A tryptophan on one helix of the target, a sulfurtransferase, was the landmark of this site, with acidic residues beside it and a loop close by. The binder was an antibody Fv. Every structure and binding effect described here was predicted by computer, and none was measured at the bench.

Target: MNLELDQDGHLVDYTIWNPEVAQELAKSLDLELTDWHFEVLAAVRQFYQQFGHSPATRPLIKFLMKTVSPEINNAVLQQQFNTGLVARHLSRLAGIPKPANCL

Starting Fv: VH: QVQLVQSGAEVKKPGSSVKVSCKASGGSFSDAVIHWVRQAPGQGLEWIGRILPVFGIANYNQKFKGRATITADKSTSTAYMELSSLRSEDTAVYYCARLRKTNYFLFAYWGQGTLVTVSS VL: QIQLTQSPSSLSASVGDRVTITCSASSSVELLYWYQQKPGKAPKAWIYYASNLESGVPSRFSGSGSGTDYTLTISSLQPEDFATYYCQQGLPFGTTFGGGTKVEIK

This is the structural model for those sequences.
Amino acid sequence: MNLELDQDGHLVDYTIWNPEVAQELAKSLDLELTDWHFEVLAAVRQFYQQFGHSPATRPLIKFLMKTVSPEINNAVLQQQFNTGLVARHLSRLAGIPKPANCL
Amino acid sequence: QVQLVQSGAEVKKPGSSVKVSCKASGGSFSDAVIHWVRQAPGQGLEWIGRILPVFGIANYNQKFKGRATITADKSTSTAYMELSSLRSEDTAVYYCARLRKTNYFLFAYWGQGTLVTVSS
Amino acid sequence: QIQLTQSPSSLSASVGDRVTITCSASSSVELLYWYQQKPGKAPKAWIYYASNLESGVPSRFSGSGSGTDYTLTISSLQPEDFATYYCQQGLPFGTTFGGGTKVEIK
């Protein structure tokens, strides 16, 4: 699968995203996405569609607590997505742009 | 191979409750999302809700909020849907369903269905 | 909550006919699916991502659409295609099914 990515490794055209694209992107995190990972990624995409930009860490966690599970926090996301860069990597896996002011 | 096996048919009186079980095998139960869908005789499919077994937390179609309770027991790989204050219009076949990993939101695996009949 | 309206609710057609059924969403959806259901059976996944056929689905079936308007087409109706077809969307926190389209073979 050949994906067009920007200089930060995020999908250039977020409209081509689907679960298979997400699995391809997840390879760089040594991560196999499961049903519940996709619940989180769908919520991240909903944020983008609703607000017109990718979420920073605090708004992201707040949104996921409300929309997926109140037990979601930064540590849970770090463990489950195999990353220390939650906002950056969840946005990448969700096929949306890198969040502003994010490493 | 994922399989979903549901509890048997039930006959209930109005005002009572029913609890339908859905035992999953094949694949990881903790990583799954289990959905519940019903179908009244001669009618279409109606989504009730779903559960994330890893968190034990369910979300519901607003129509059923307050009457439906969806739970999971990870030790037995079993999900449950309980519907209270039953009415005759709750007569339906109740299905559990699971998504395919690679085709998110596609209900690829369905239980055999549980007929719940509510009659006086 | 996104509502899906299917049209027609039922139809009757002859073997060999071209059949088109529609699914309209109350707001834009990203991923839309189709299911085939025969009496007494659980639904079967049929089309995913609006246009991709599940394994084993005959090539006479096709799906198209984006945004709010989607179609399922059977190019040459066969006797085994007698069923009810449902559209479904599932993003996030719930899924919605269309009301179904019952296809009867004349």

HC and LC mark the binder's heavy and light chain residues, numbered sequentially along each chain, and unprefixed residues are the target's. Each design was made from the template, meaning the best design so far.

### Design 1: HC D31V and HC K101N

The binder with HC D31V and HC K101N was predicted to underperform the template. Both original residues had rested against T34, and HC K101 had formed a salt bridge with E32. Losing that charge pair may have hurt, but the variant could not be placed reliably, and neither edit was tried alone.

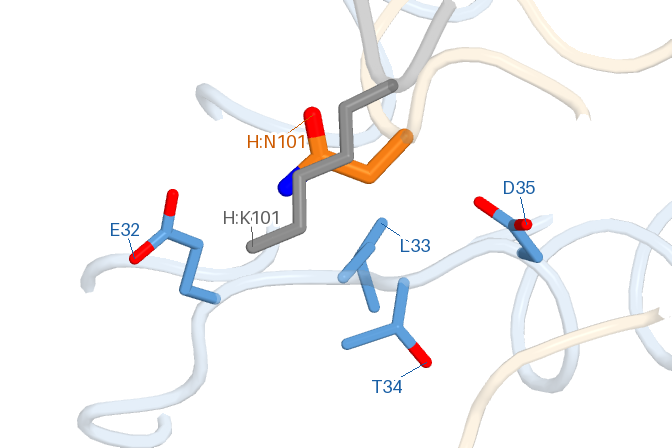
HC K101N near target E32 and T34, with the old side chain gray, the new one orange and target residues blue. Each close-up shows one of several predicted models, with close polar atoms joined by dashes; the text counts only contacts that most of the models share.

### Design 2: LC L31F

When LC L31F was applied, modelled binding strengthened. The leucine had only grazed P19, whereas the phenylalanine lay against W17, probably because its larger ring could reach the indole. Elsewhere, HC R50 gained a hydrogen bond to the V68 backbone and HC Y104 left D35. This became the template.

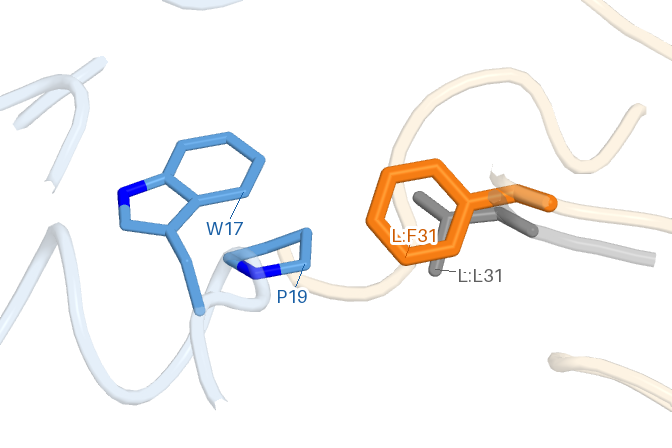
LC L31F beside target W17 and P19.

### Design 3: HC Y104A

Swapping in HC Y104A left predicted binding about the same. The tyrosine had covered P19, F38 and A42. Alanine kept the first two, and the HC V33 backbone gained a hydrogen bond to D35. The ring seemed dispensable, though the template kept it.

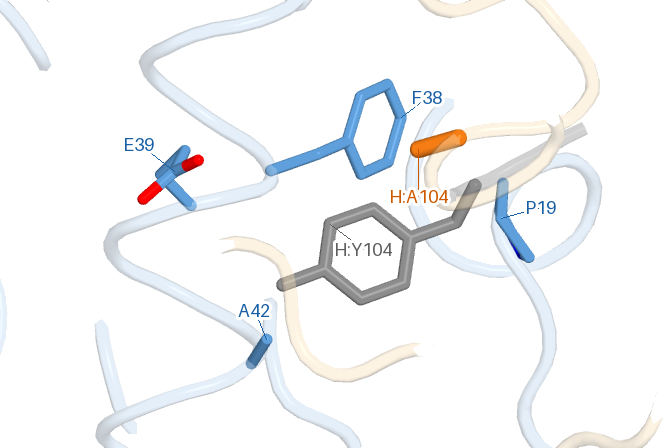
HC Y104A with target P19, F38 and A42.

### Design 4: LC Y49E

In silico, LC Y49E lowered affinity. Tyrosine had lain across N18 and P19, which glutamate hardly reached. A flat ring likely suited the proline surface better than a carboxylate that prefers water. New packing between LC E30 and R45 did not compensate.

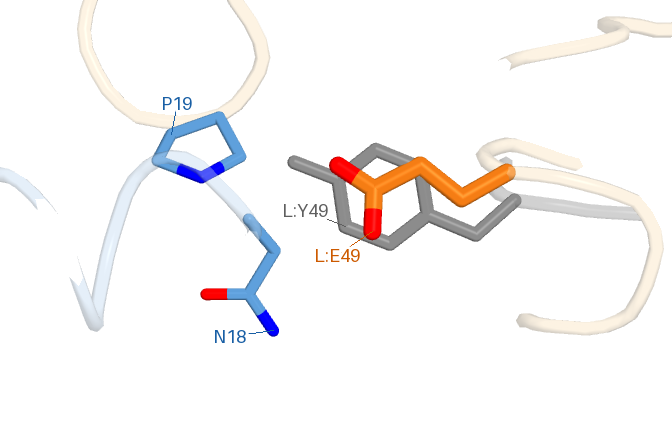
LC Y49E next to target N18 and P19.

### Design 5: HC F55T

The HC F55T variant seemed, in the model, to bind less strongly than the template. Phenylalanine had nestled among W36, S69, E71 and V76, while threonine merely brushed W36. Although HC I57 picked up S69, the short side chain probably left this patch underfilled.

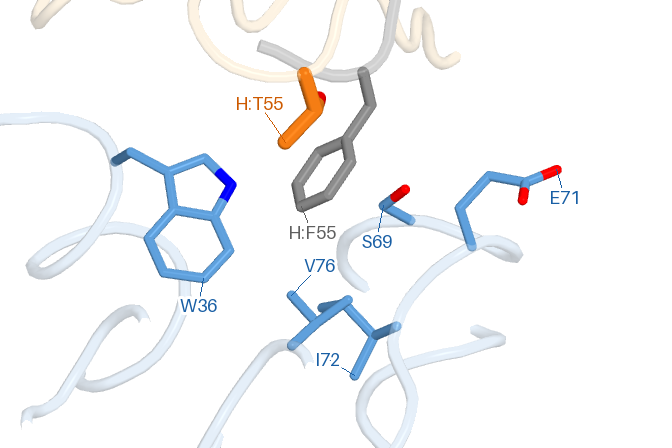
HC F55T among target W36, S69, E71 and V76.

### Design 6: HC V33P

The binder with HC V33P fell short of the template in predicted binding. Valine had spanned D35, W36 and E39 on the helix. Proline kept only D35, and HC F55 lost E71, perhaps because proline's restricted backbone shifted the neighbouring loops.

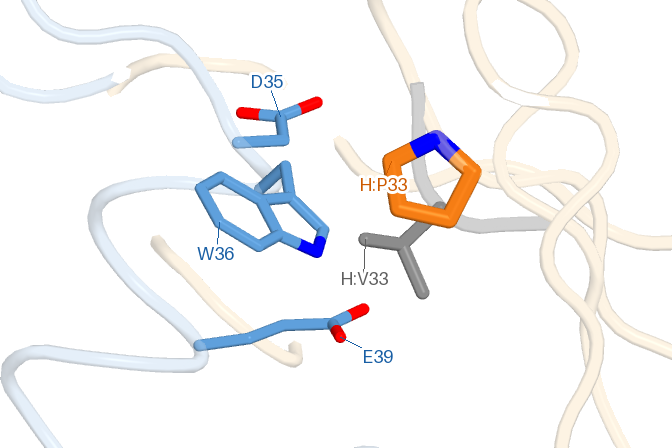
HC V33P facing target D35, W36 and E39.

### Design 7: HC F55V

With HC F55V applied, computed binding weakened. Valine made no lasting contact in place of the ring's packing around W36, though HC I57 again reached S69. Being hydrophobic was apparently insufficient without phenylalanine's reach.

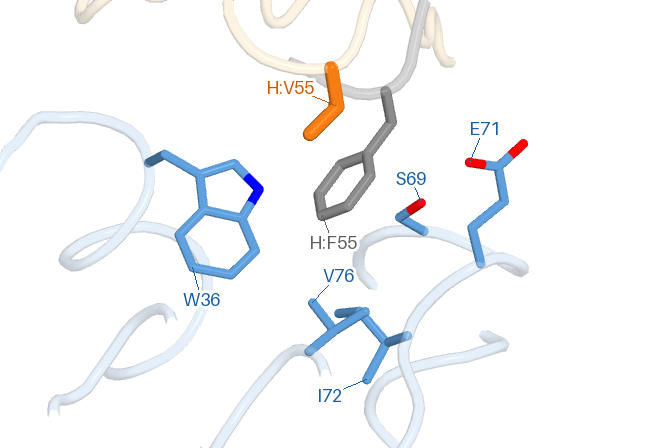
HC F55V with target W36, S69, E71 and V76.

### Design 8: LC P92V

Swapping in LC P92V gave a binder predicted to be about as good as the template. Proline had sat on A42 and A43, and valine leaned on E39 instead. One small helix contact seemingly replaced another, and the template kept proline.

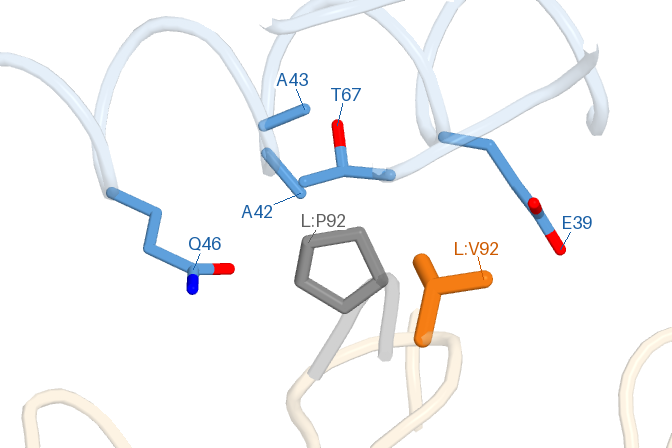
LC P92V near target E39, A42 and A43.

### Design 9: HC F55Q

In silico, HC F55Q lowered affinity sharply. No dependable binding pose emerged, so new contacts could not be read. A flexible polar amide was plausibly a poor substitute for a ring against W36 and V76.

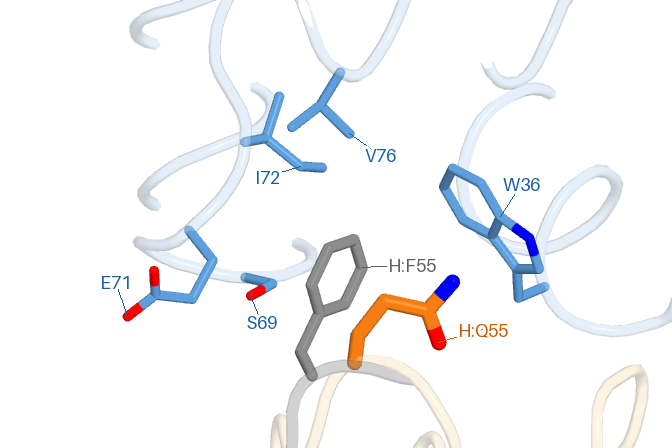
HC F55Q laid onto the earlier design's pose, with target W36, S69, E71 and V76.

### Design 10: HC L52R

The HC L52R variant appeared to bind less strongly in the model. Arginine kept leucine's contact with W36 and added a salt bridge to E39 and hydrogen bonds to S69 and the V68 backbone, while HC I57 lost P70. Those contacts did not explain the drop. One possibility was that burying another positive charge near HC R50, already paired with E39, cost more than the new bonds repaid.

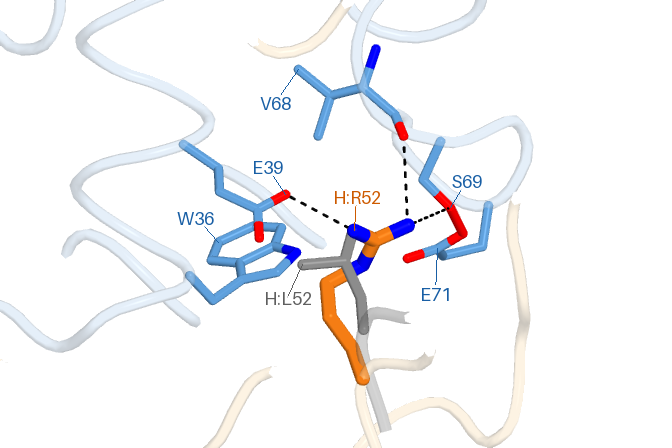
HC L52R among target W36, E39, V68 and S69.

### Design 11: HC L99P and LC E30N

The binder with HC L99P and LC E30N was predicted to underperform the template by a wide margin. HC L99 had scarcely met D35, while LC E30 had made a salt bridge to R45 and a hydrogen bond to Q49. The variant's pose was uncertain. Proline may have distorted CDR-H3, the lost charge may have mattered, or both.

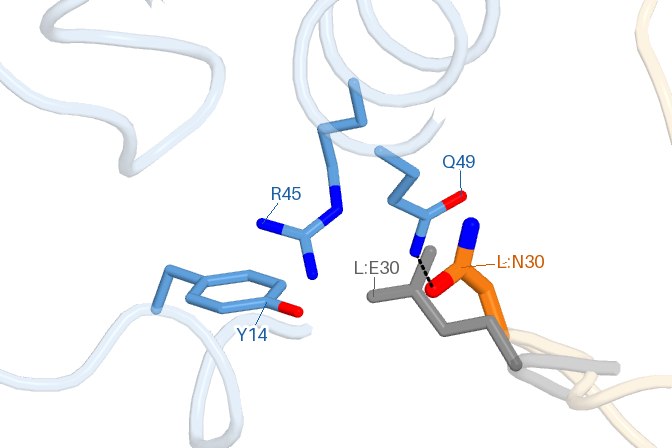
LC E30N near target R45 and Q49.

### Design 12: HC L52K

When HC L52K was applied, modelled binding weakened greatly. Leucine had rested on W36, and with lysine the complex settled into no trustworthy arrangement. Together with the arginine result, this suggested that the position disfavored long, positively charged side chains.

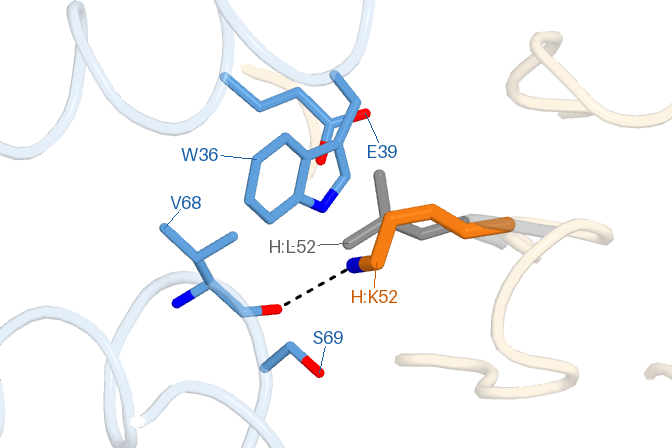
HC L52K beside target W36, E39, V68 and S69.

### Design 13: HC D31I and HC F55W

Swapping in HC D31I and HC F55W left a weaker predicted binder. Isoleucine kept T34 and added W36, and tryptophan kept phenylalanine's partners and added I72, while HC L52 lost W36. Crowding was conceivable, but the contacts gave no clear explanation, and neither edit could be blamed alone.

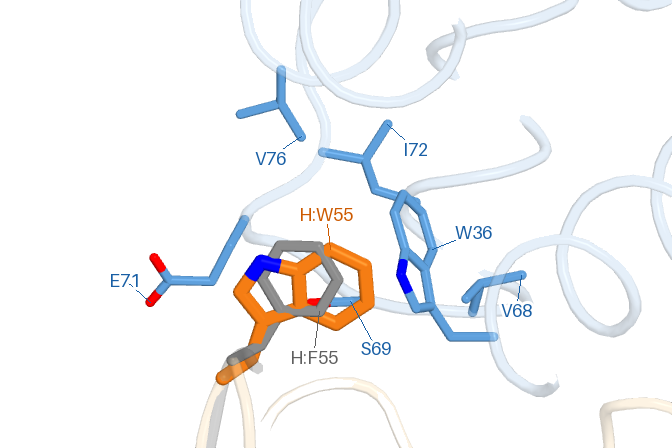
HC F55W among target W36, S69, E71, I72 and V76.

### Design 14: HC I57T

In silico, HC I57T raised affinity substantially. Isoleucine had lain against P70 and E71. Threonine kept P70 and hydrogen-bonded to S69, and HC N59 gained a hydrogen bond to the T67 backbone. A smaller side chain bearing a hydroxyl probably matched this loop's polar groups better. HC L52 lost W36 and HC Y104 lost F38, yet this became the template.

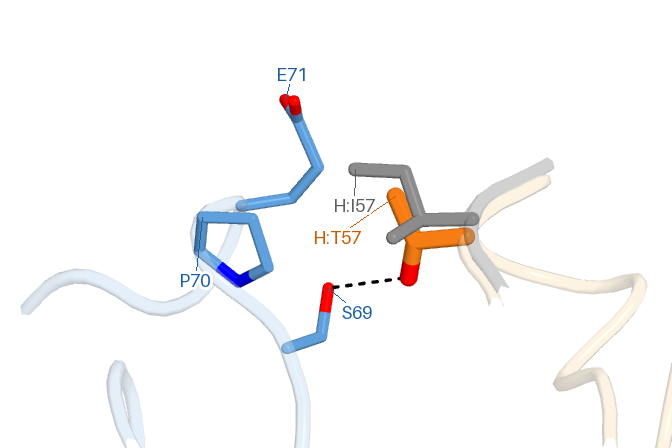
HC I57T against target S69, P70 and E71.

### Design 15: HC V54I and LC L91N

The variant with HC V54I and LC L91N seemed, by prediction, to bind more strongly than the template. Neither position changed partners: HC I54 still lay on W36, and LC N91 still only skimmed Q46. Elsewhere, HC Y104 regained F38 and LC P92 reached T67, while LC E30 lost its bond to Q49 and LC Y49 left N18. A subtle reseating may have helped, but the credit could not be divided. Both edits were carried forward.

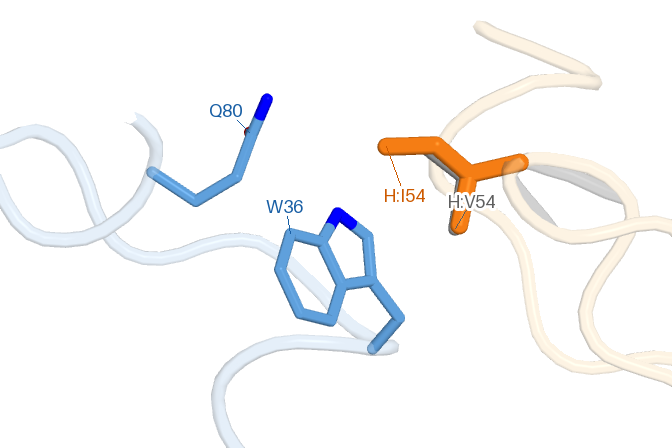
HC V54I near target W36 and Q80.

### Design 16: HC Y104S

The binder with HC Y104S roughly matched the template in computed binding. Tyrosine had touched W17, P19, F38 and A42, whereas serine just grazed P19. As with alanine, the ring's broad contact apparently added little net strength. The edit was not kept.

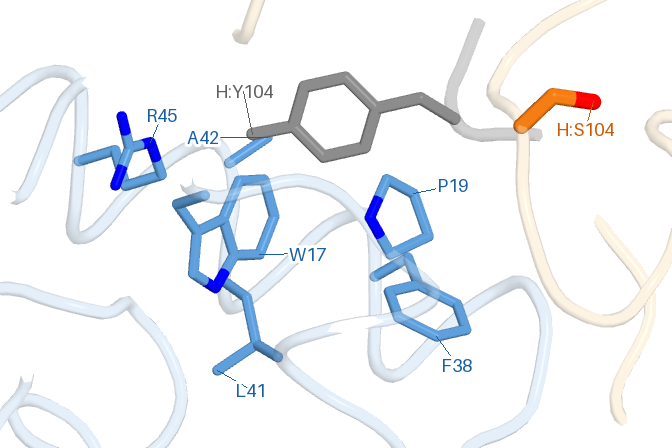
HC Y104S with target W17, P19, F38 and A42.

### Design 17: HC H35R

When HC H35R was applied, predicted binding persisted about unchanged. Histidine had made no stable target contact, and arginine formed a salt bridge with E39. Since HC R50 already served that carboxylate, a second partner may only have repaid its own desolvation. The template kept histidine.

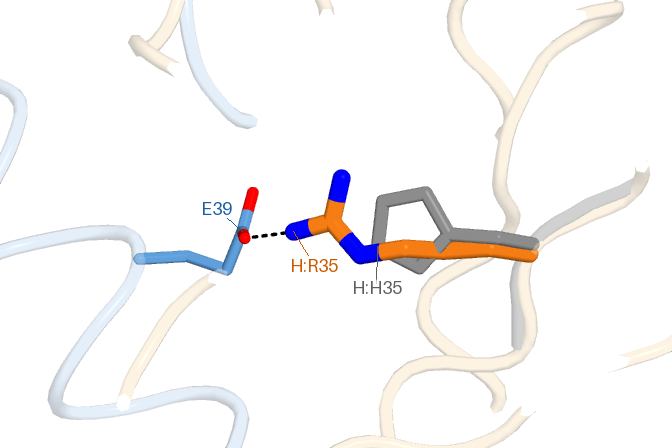
HC H35R facing target E39.

### What the predictions favored

The best design overall was design 15, which carried LC L31F, HC I57T, HC V54I and LC L91N and was predicted to bind far better than the start.

Final Fv: VH: QVQLVQSGAEVKKPGSSVKVSCKASGGSFSDAVIHWVRQAPGQGLEWIGRILPIFGTANYNQKFKGRATITADKSTSTAYMELSSLRSEDTAVYYCARLRKTNYFLFAYWGQGTLVTVSS VL: QIQLTQSPSSLSASVGDRVTITCSASSSVEFLYWYQQKPGKAPKAWIYYASNLESGVPSRFSGSGSGTDYTLTISSLQPEDFATYYCQQGNPFGTTFGGGTKVEIK

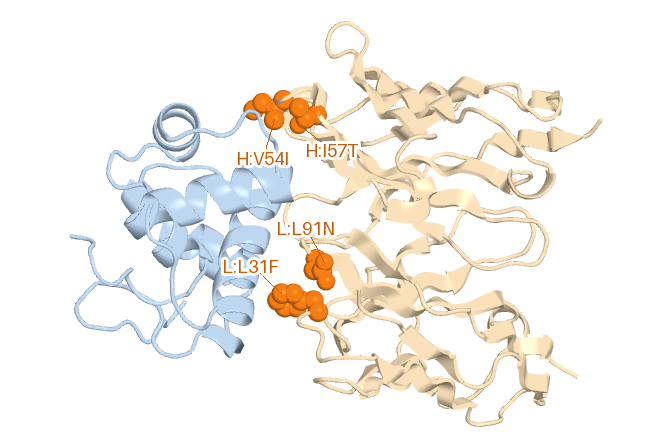
The final complex, with the target pale blue, the binder pale orange and side chains that differ from the start as orange spheres.

The predictions favored well-fitted nonpolar side chains around W36, particularly phenylalanine at HC 55 and valine at HC 33, with HC I54 alongside and HC L52 against V68. From T67 to P70 they favored hydrogen bonding, led by a small hydroxyl side chain at HC 57 and accompanied by HC R50 and HC N59. From W17 to P19 they preferred aromatic rings at LC 31 and LC 49. Salt bridges from HC R50 to E39, HC R98 to D35 and LC E30 to R45 remained in the final design, though none was tested alone.

HC 104, HC 35 and LC 92 tolerated the edits tried without benefit. The predictions argued against smaller or polar residues at HC 55, positive charge at HC 52, proline at HC 33 and glutamate at LC 49. Extra positive partners for E39 brought no predicted gain, even when the salt bridge formed.